# Editing a minibinder against nuclease SbcCD subunit C

The target is nuclease SbcCD subunit C from Anoxybacillus, possibly just one domain of it.

Target sequence: MKIQSLELYHFKNHTYAHFEFKDTNHFFGDNFTGKTSIGDAIVFALYGVTKHGFKTYVHDFVQIGKKSLSVKIVVQLNNATLEIERSINGNKETLLLNKNTTTQKQLSRLIGDHSAFIYSFFSDVFPEQEKKNST

Starting binder: NPQEIFNRYLNILRILMHKLDLEGARRILERYKRVAPDEPQKVGLFEKLYDIFRDDVEEELAREASGEDHN

Folding the sequences together gives this model.
Amino acid sequence: MKIQSLELYHFKNHTYAHFEFKDTNHFFGDNFTGKTSIGDAIVFALYGVTKHGFKTYVHDFVQIGKKSLSVKIVVQLNNATLEIERSINGNKETLLLNKNTTTQKQLSRLIGDHSAFIYSFFSDVFPEQEKKNST
Amino acid sequence: NPQEIFNRYLNILRILMHKLDLEGARRILERYKRVAPDEPQKVGLFEKLYDIFRDDVEEELAREASGEDHN
């Protein structure tokens, strides 16, 4: 699975942002270092959790002064492009696949579980860092 | 273009699945296979998406059939 683009609406310090990823390996190395909103947005869009897997803290992603957020991620899977959009509006979460409602269960059957993604993602982007100890 | 064809058929598939129309969804899968013969990876992904959505529709239909009028 390759990530092609990311759109942020009211996500942390981003009122609006759009990122295009022409070379996934090079771009993700810089943006997934754990210090950027991009890493948080990718995990939130795909799994509805923080990088550490906690649902209770995702409402902290809503920009200060806003009541909602949305993250749209475009991925390539089997030479096809799929659009995934996750939104929070108040206490309601919405998950869309190609503009149609889906569930995390359906999505995880398609793209794999959160822990599998985090492990694979680190291995693809930082293979030597995975072999180094994590403190 | 092949990606536009995939997107159009996936949208139709999702609409039919939302309506619980499994026979229509099956016909859309068969039609996509016929219009995208040179796209085996996209066909494979479309089949996987069809299976995922069908399983959930079948579960919903079974729930309705077991007398969930007020349960």

Every structure and binding effect described here comes from computer prediction rather than measurement.

## The binder's helices 3 and 1

Problem: The starting binder is the first baseline. Its Ile52, in helix 3, rests against Gln106, Arg109 and Leu110 of a target helix. True or false: Ile52→Lys weakens predicted binding.

Solution: True, it becomes far weaker, and no reliable pose emerges. Lysine probably fails because it replaces a hydrophobic contact with a positive charge beside the target's Arg109.

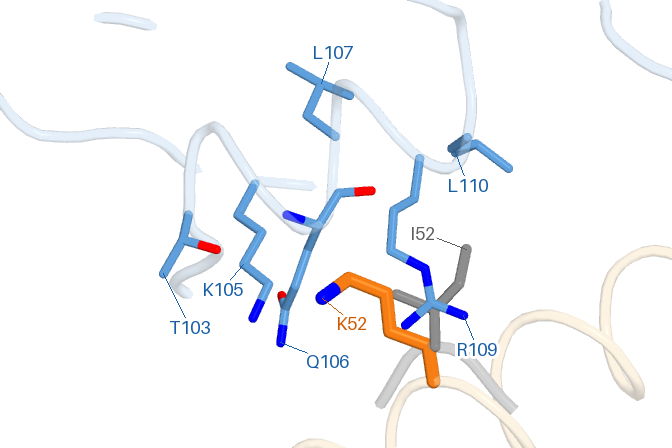
Ile52→Lys laid onto the baseline pose near target Gln106, Arg109 and Leu110, with the old side chain gray, the new one orange and target residues blue. Dashes in these pictures mark polar contacts in a single prediction; the text counts only contacts that most of the models share.

Problem: Binder Leu45, also in helix 3, packs against the target's Leu77 and Asn78. Does Leu45→Asp enhance binding?

Solution: No, predicted binding falls sharply, and the variant cannot be placed with confidence. Burying a carboxylate against a leucine would cost it its water, which likely explains the loss.

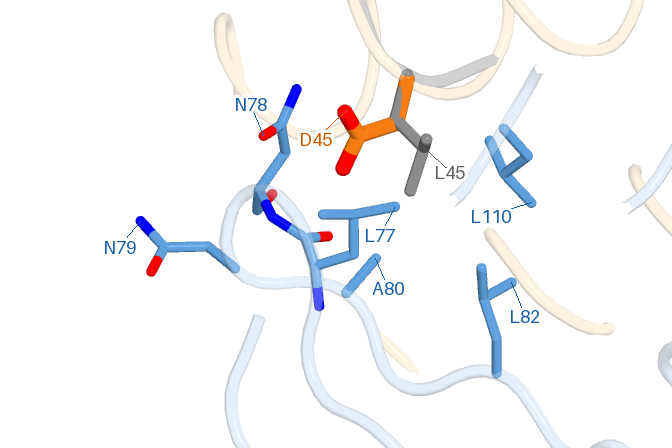
Leu45→Asp laid onto the baseline pose near target Leu77 and Asn78.

Problem: Binder Asp56, in helix 3, lies against the target's Gln106 and hydrogen-bonds to it. Predict the outcome of Asp56→Thr on complex formation.

Solution: Complex formation is predicted to be strongly disfavoured, with no dependable pose. Threonine may not reproduce the hydrogen bond, lacks a negative charge to complement the target's nearby Lys105, and is branched in a way that helices accommodate poorly.

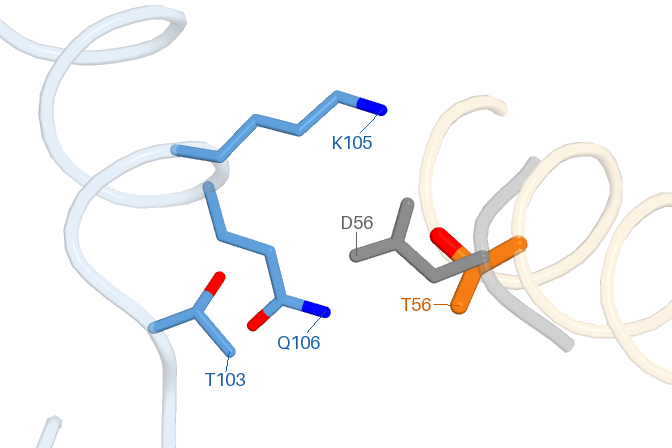
Asp56→Thr laid onto the baseline pose near target Lys105 and Gln106.

Problem: Binder Gln3, in helix 1, covers Ala80 and Thr81 of a target strand and hydrogen-bonds to the Thr81 backbone. What does Gln3→Ser do to binding?

Solution: It greatly weakens predicted binding and leaves the pose uncertain. Serine is polar too, but probably too short to reach the strand. The starting binder remains the baseline.

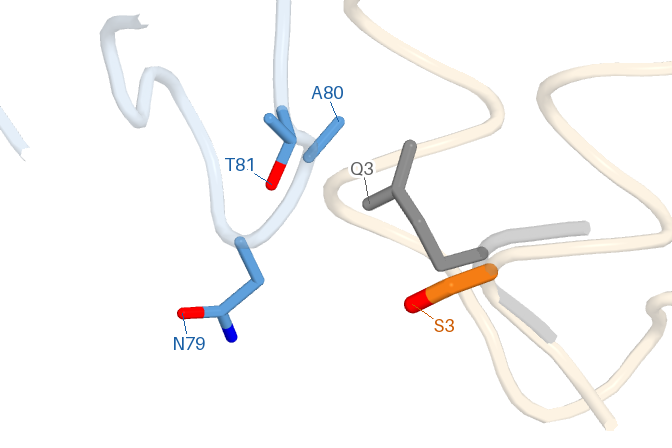
Gln3→Ser laid onto the baseline pose near target Ala80 and Thr81.

## The target's Asn78–Asn79 loop

Problem: Binder Gly44, in helix 3, has no lasting contact with the target. Describe how the Gly44→Ala variant binds compared with the baseline.

Solution: It is predicted to bind more tightly and becomes the baseline. Ala44 only grazes the target's Asn78, so the gain may come mainly from replacing flexible glycine with a residue that steadies the helix.

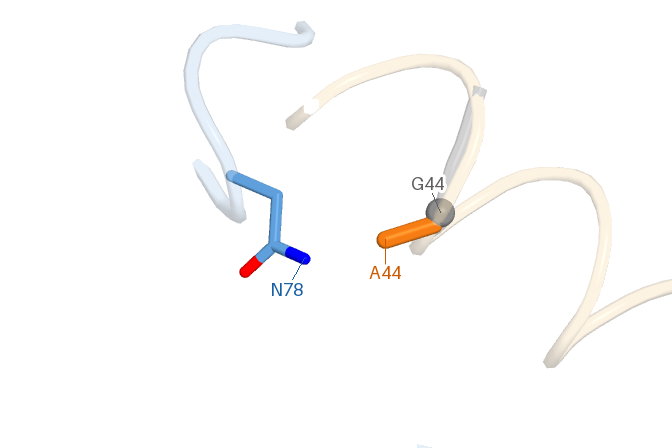
Gly44→Ala beside target Asn78.

Problem: Binder Lys42, in helix 3, packs against the target's Asn79 and Ala80 and hydrogen-bonds to the Asn79 backbone. True or false: Lys42→Met weakens predicted binding.

Solution: False, it becomes much stronger, and the edit joins Ala44 in the baseline. Met42 keeps the packing and loses the bond to Asn79, while its backbone bonds to that of target Asn78. Elsewhere, binder Arg14 gains hydrogen bonds to the target backbone at Leu97 and Asn100, and binder Asn7 loses its bond to target Asn98. Methionine plausibly fills the same space without the cost of partly burying a charge.

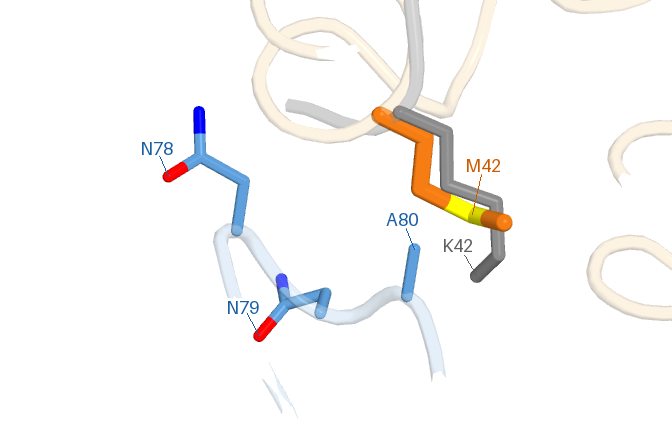
Lys42→Met beside target Asn78, Asn79 and Ala80.

## The binder's loops

Problem: Asn1, at the binder's N-terminus, makes no steady target contact. Does Asn1→Ser enhance binding?

Solution: No, predicted binding is essentially unaltered, and the edit is dropped. Ser1 also stays clear of the target, so swapping small polar residues here probably matters little.

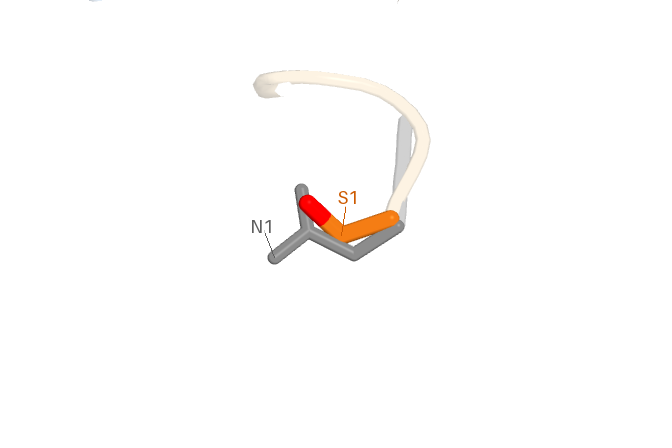
Asn1→Ser, with no target residue close enough to draw.

Problem: Binder Ala36 sits in a loop, away from the target. Predict the outcome of Ala36→Ser on complex formation.

Solution: The edit is predicted to leave complex formation about the same, so Ala36 stays. The added hydroxyl finds no partner on the target.

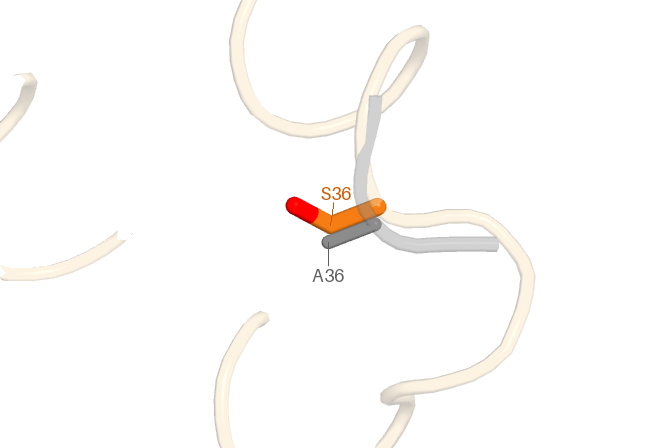
Ala36→Ser, with no target residue close enough to draw.

## Across the binding face

Problem: Binder Arg14, in helix 1, leans on the target's Asn100 and hydrogen-bonds to the backbone of Leu97, Asn100 and Thr101. What does Arg14→Gln do to binding?

Solution: It strengthens predicted binding, and the baseline now carries Gln14, Met42 and Ala44. Gln14 keeps the Leu97 bond, and both packs against and hydrogen-bonds to Asn100. Binder His18 now rests on target Thr101 and bonds to its backbone, while binder Asn7 regains its bond to target Asn98. A smaller, uncharged residue may let the helix settle better against this loop.

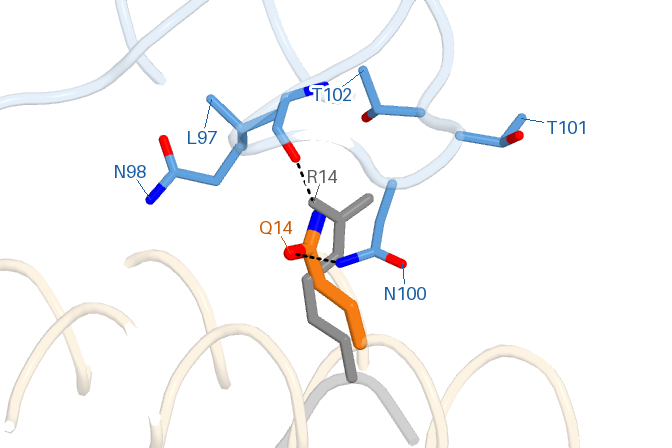
Arg14→Gln beside target Leu97, Asn100 and Thr101.

Problem: Binder Leu45 still packs against the target's Leu77 and Asn78. Describe how the Leu45→Ile variant binds compared with the baseline.

Solution: It is predicted to bind much as the baseline does, so Leu45 stays. Ile45 keeps those contacts and reaches target Ala80, which binder Gln3 stops touching. Set beside the aspartate variant, this suggests that hydrophobic character matters more than exact shape.

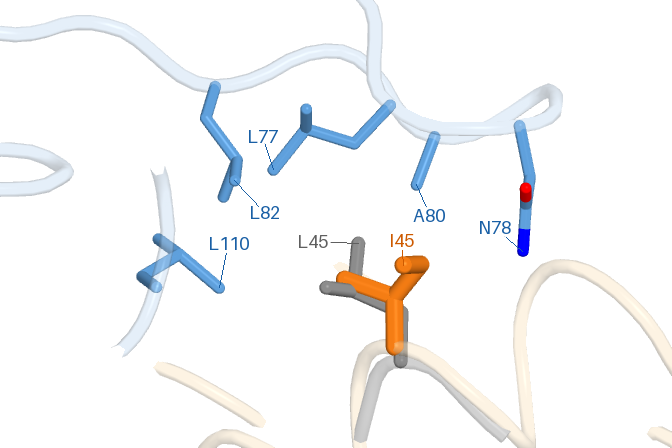
Leu45→Ile beside target Leu77, Asn78 and Ala80.

Problem: Binder Gln14 hydrogen-bonds to the target's Asn100 and Leu97 backbone, and packs against Asn100. True or false: Gln14→Met weakens predicted binding.

Solution: False; it barely shifts, and Gln14 is retained. Met14 gives up the hydrogen bonds but packs against both residues, and binder Gln3 adds a bond to target Thr81. Glutamine's advantage over arginine may therefore lie in the size and neutrality it shares with methionine.

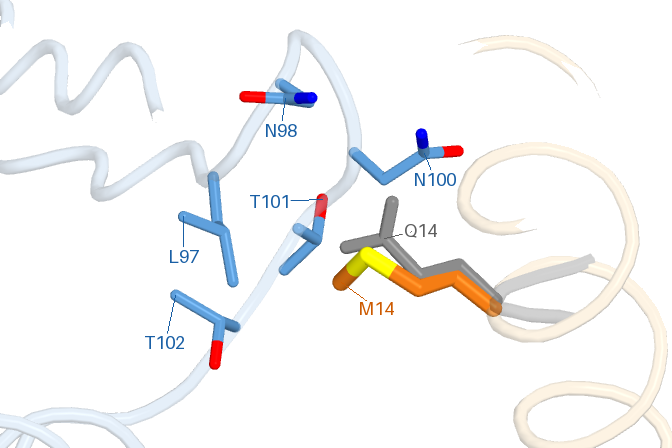
Gln14→Met beside target Leu97 and Asn100.

Problem: Binder Gln41, in helix 3, packs against the target's Asn78, bonds to it through its own backbone, and hydrogen-bonds to Asn79. Does Gln41→His enhance binding?

Solution: No, predicted binding is about the same, and Gln41 stays. His41 preserves the Asn78 contacts but loses the Asn79 bond, while binder Gln3 gains one to target Thr81. The Asn79 bond appears dispensable, or at least easily offset.

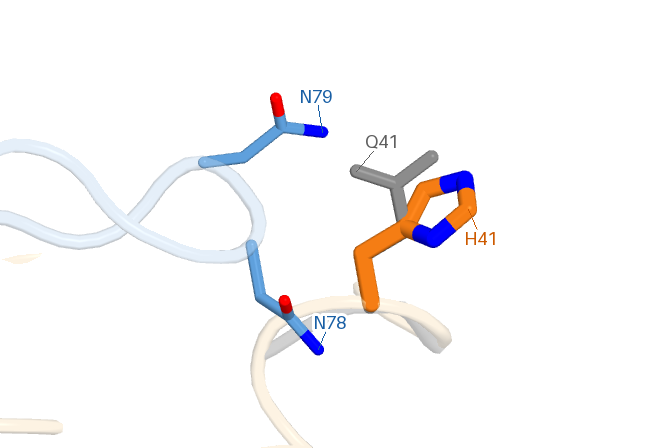
Gln41→His beside target Asn78 and Asn79.

Problem: Binder Ile52 sits against the target's Gln106, Arg109 and Leu110. Predict the outcome of Ile52→Val on complex formation.

Solution: Complex formation is predicted to be largely unaffected, and the baseline keeps Ile52. Val52 touches Gln106 and Arg109 but falls short of Leu110. Binder Lys48 also leaves Leu110 and lies near the like-charged Arg109, while binder Gln3 adds a bond to target Thr81. The site seems to accept a smaller hydrophobic residue far more readily than a lysine.

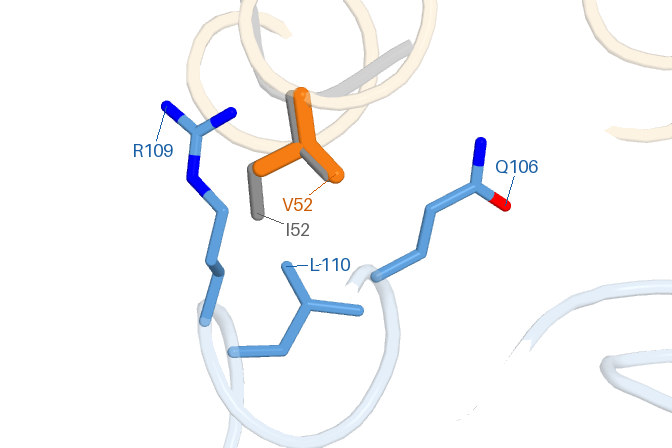
Ile52→Val beside target Gln106, Arg109 and Leu110.

Problem: Binder Asn7, in helix 1, hydrogen-bonds to the target's Asn98. What does Asn7→His do to binding?

Solution: Nothing notable; predicted binding holds steady, and the edit is not kept. His7 bonds to the side chain and backbone of target Thr81, and through its own backbone to Asn98. Binder Gln3 stops packing on Thr81 and gains a bond to the target's Asn79 backbone. The changes may simply cancel out.

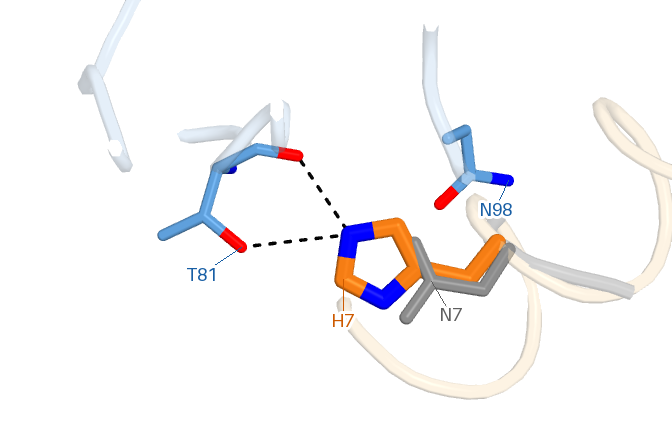
Asn7→His beside target Thr81 and Asn98.

Problem: Binder Glu59, in helix 3, forms a salt bridge with the target's Lys105. Describe how the Glu59→Arg variant binds compared with the baseline.

Solution: It is predicted to bind about as well, and Glu59 stays. The bridge is gone and Arg59 lies near the target's positive Lys105 and Arg109, so the contacts do not explain the result. Water may screen charges at this edge of the interface.

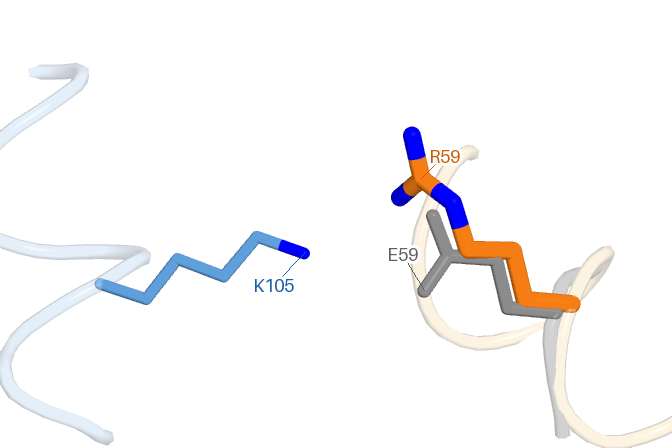
Glu59→Arg beside target Lys105.

## The middle of helix 1

Problem: Binder Ile15 just brushes the target's Asn100. True or false: Ile15→Thr weakens predicted binding.

Solution: False; it hardly moves, and the baseline is unchanged. Thr15 makes no steady target contact, suggesting that the light touch contributes little.

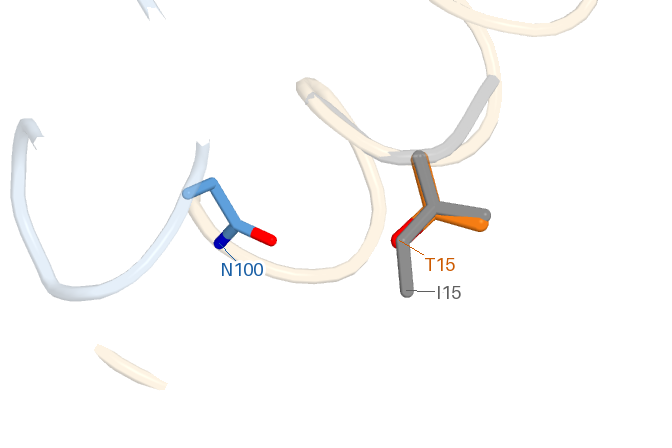
Ile15→Thr near target Asn100.

Problem: The same binder residue, Ile15, lies at the fringe of target Asn100. Does Ile15→Lys enhance binding?

Solution: No, predicted binding is much the same, so Ile15 remains. Lys15 also skims Asn100, and its charge can probably stay in water.

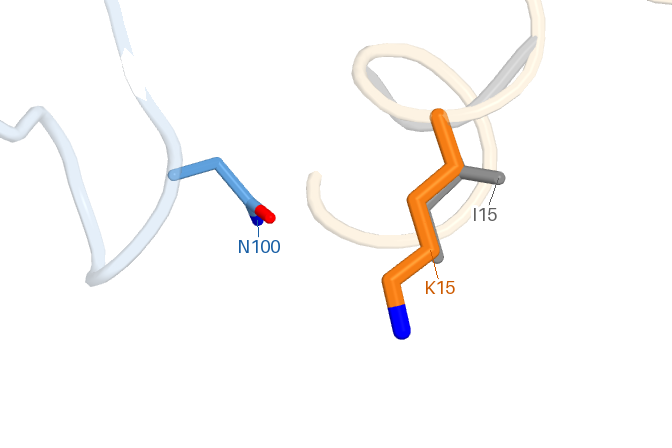
Ile15→Lys near target Asn100.

Problem: Binder Ile12 has no persistent contact with the target. Predict the outcome of Ile12→Ala on complex formation.

Solution: The edit is predicted to leave complex formation about the same and is not adopted. Ala12 makes no steady contact either, although binder Gln3 gains a bond to target Thr81. That bond recurs in several variants without a clear gain, so it probably counts for little.

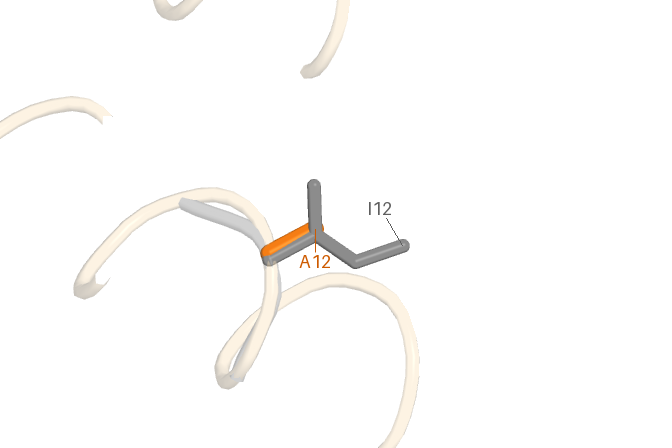
Ile12→Ala, with no target residue close enough to draw.

## What the target wants

The best design carries Arg14→Gln, Lys42→Met and Gly44→Ala. It is predicted to bind far better than the starting binder, with a confidently modelled interface.

Final binder: NPQEIFNRYLNILQILMHKLDLEGARRILERYKRVAPDEPQMVALFEKLYDIFRDDVEEELAREASGEDHN

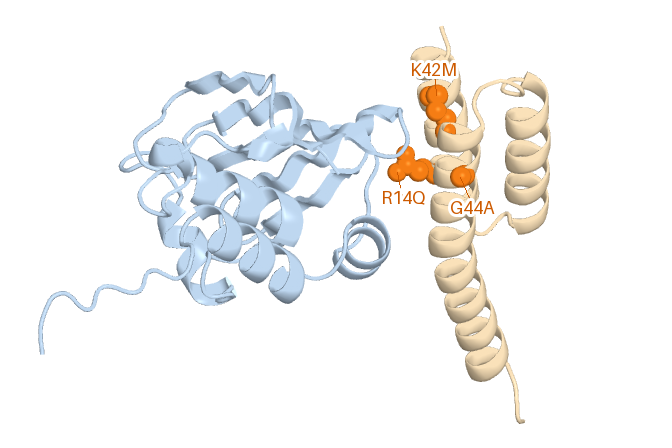
The final complex, with the target pale blue, the binder pale orange and the side chains that differ from the start as orange spheres.

The predictions favor hydrophobic side chains along the binder's helix 3: methionine at 42 against target Asn79 and Ala80, leucine or isoleucine at 45 against Leu77, and isoleucine or valine at 52 against the target helix. Alanine is preferred to glycine at 44. Aspartate suits binder position 56, where in the final model it hydrogen-bonds to target Gln106 and forms a salt bridge with Lys105.

In helix 1, they favor glutamine at 3, long enough to reach the target's Thr81 backbone, and an uncharged glutamine or methionine at 14 beside target Leu97 and Asn100. Binder Phe6, Leu10, Asn11, His18, Lys48, Leu49, Phe53 and Asp55 also contact the target, but no variant tests their importance. Binder positions 1, 7, 12, 15, 36, 41 and 59 tolerate the edits tried without a predicted gain.

The predictions argue most strongly against aspartate at 45, lysine at 52, serine at 3 and threonine at 56. More broadly, they suggest keeping charges out of tightly packed sites and preserving the polar contacts to the target's Thr81 backbone and Gln106.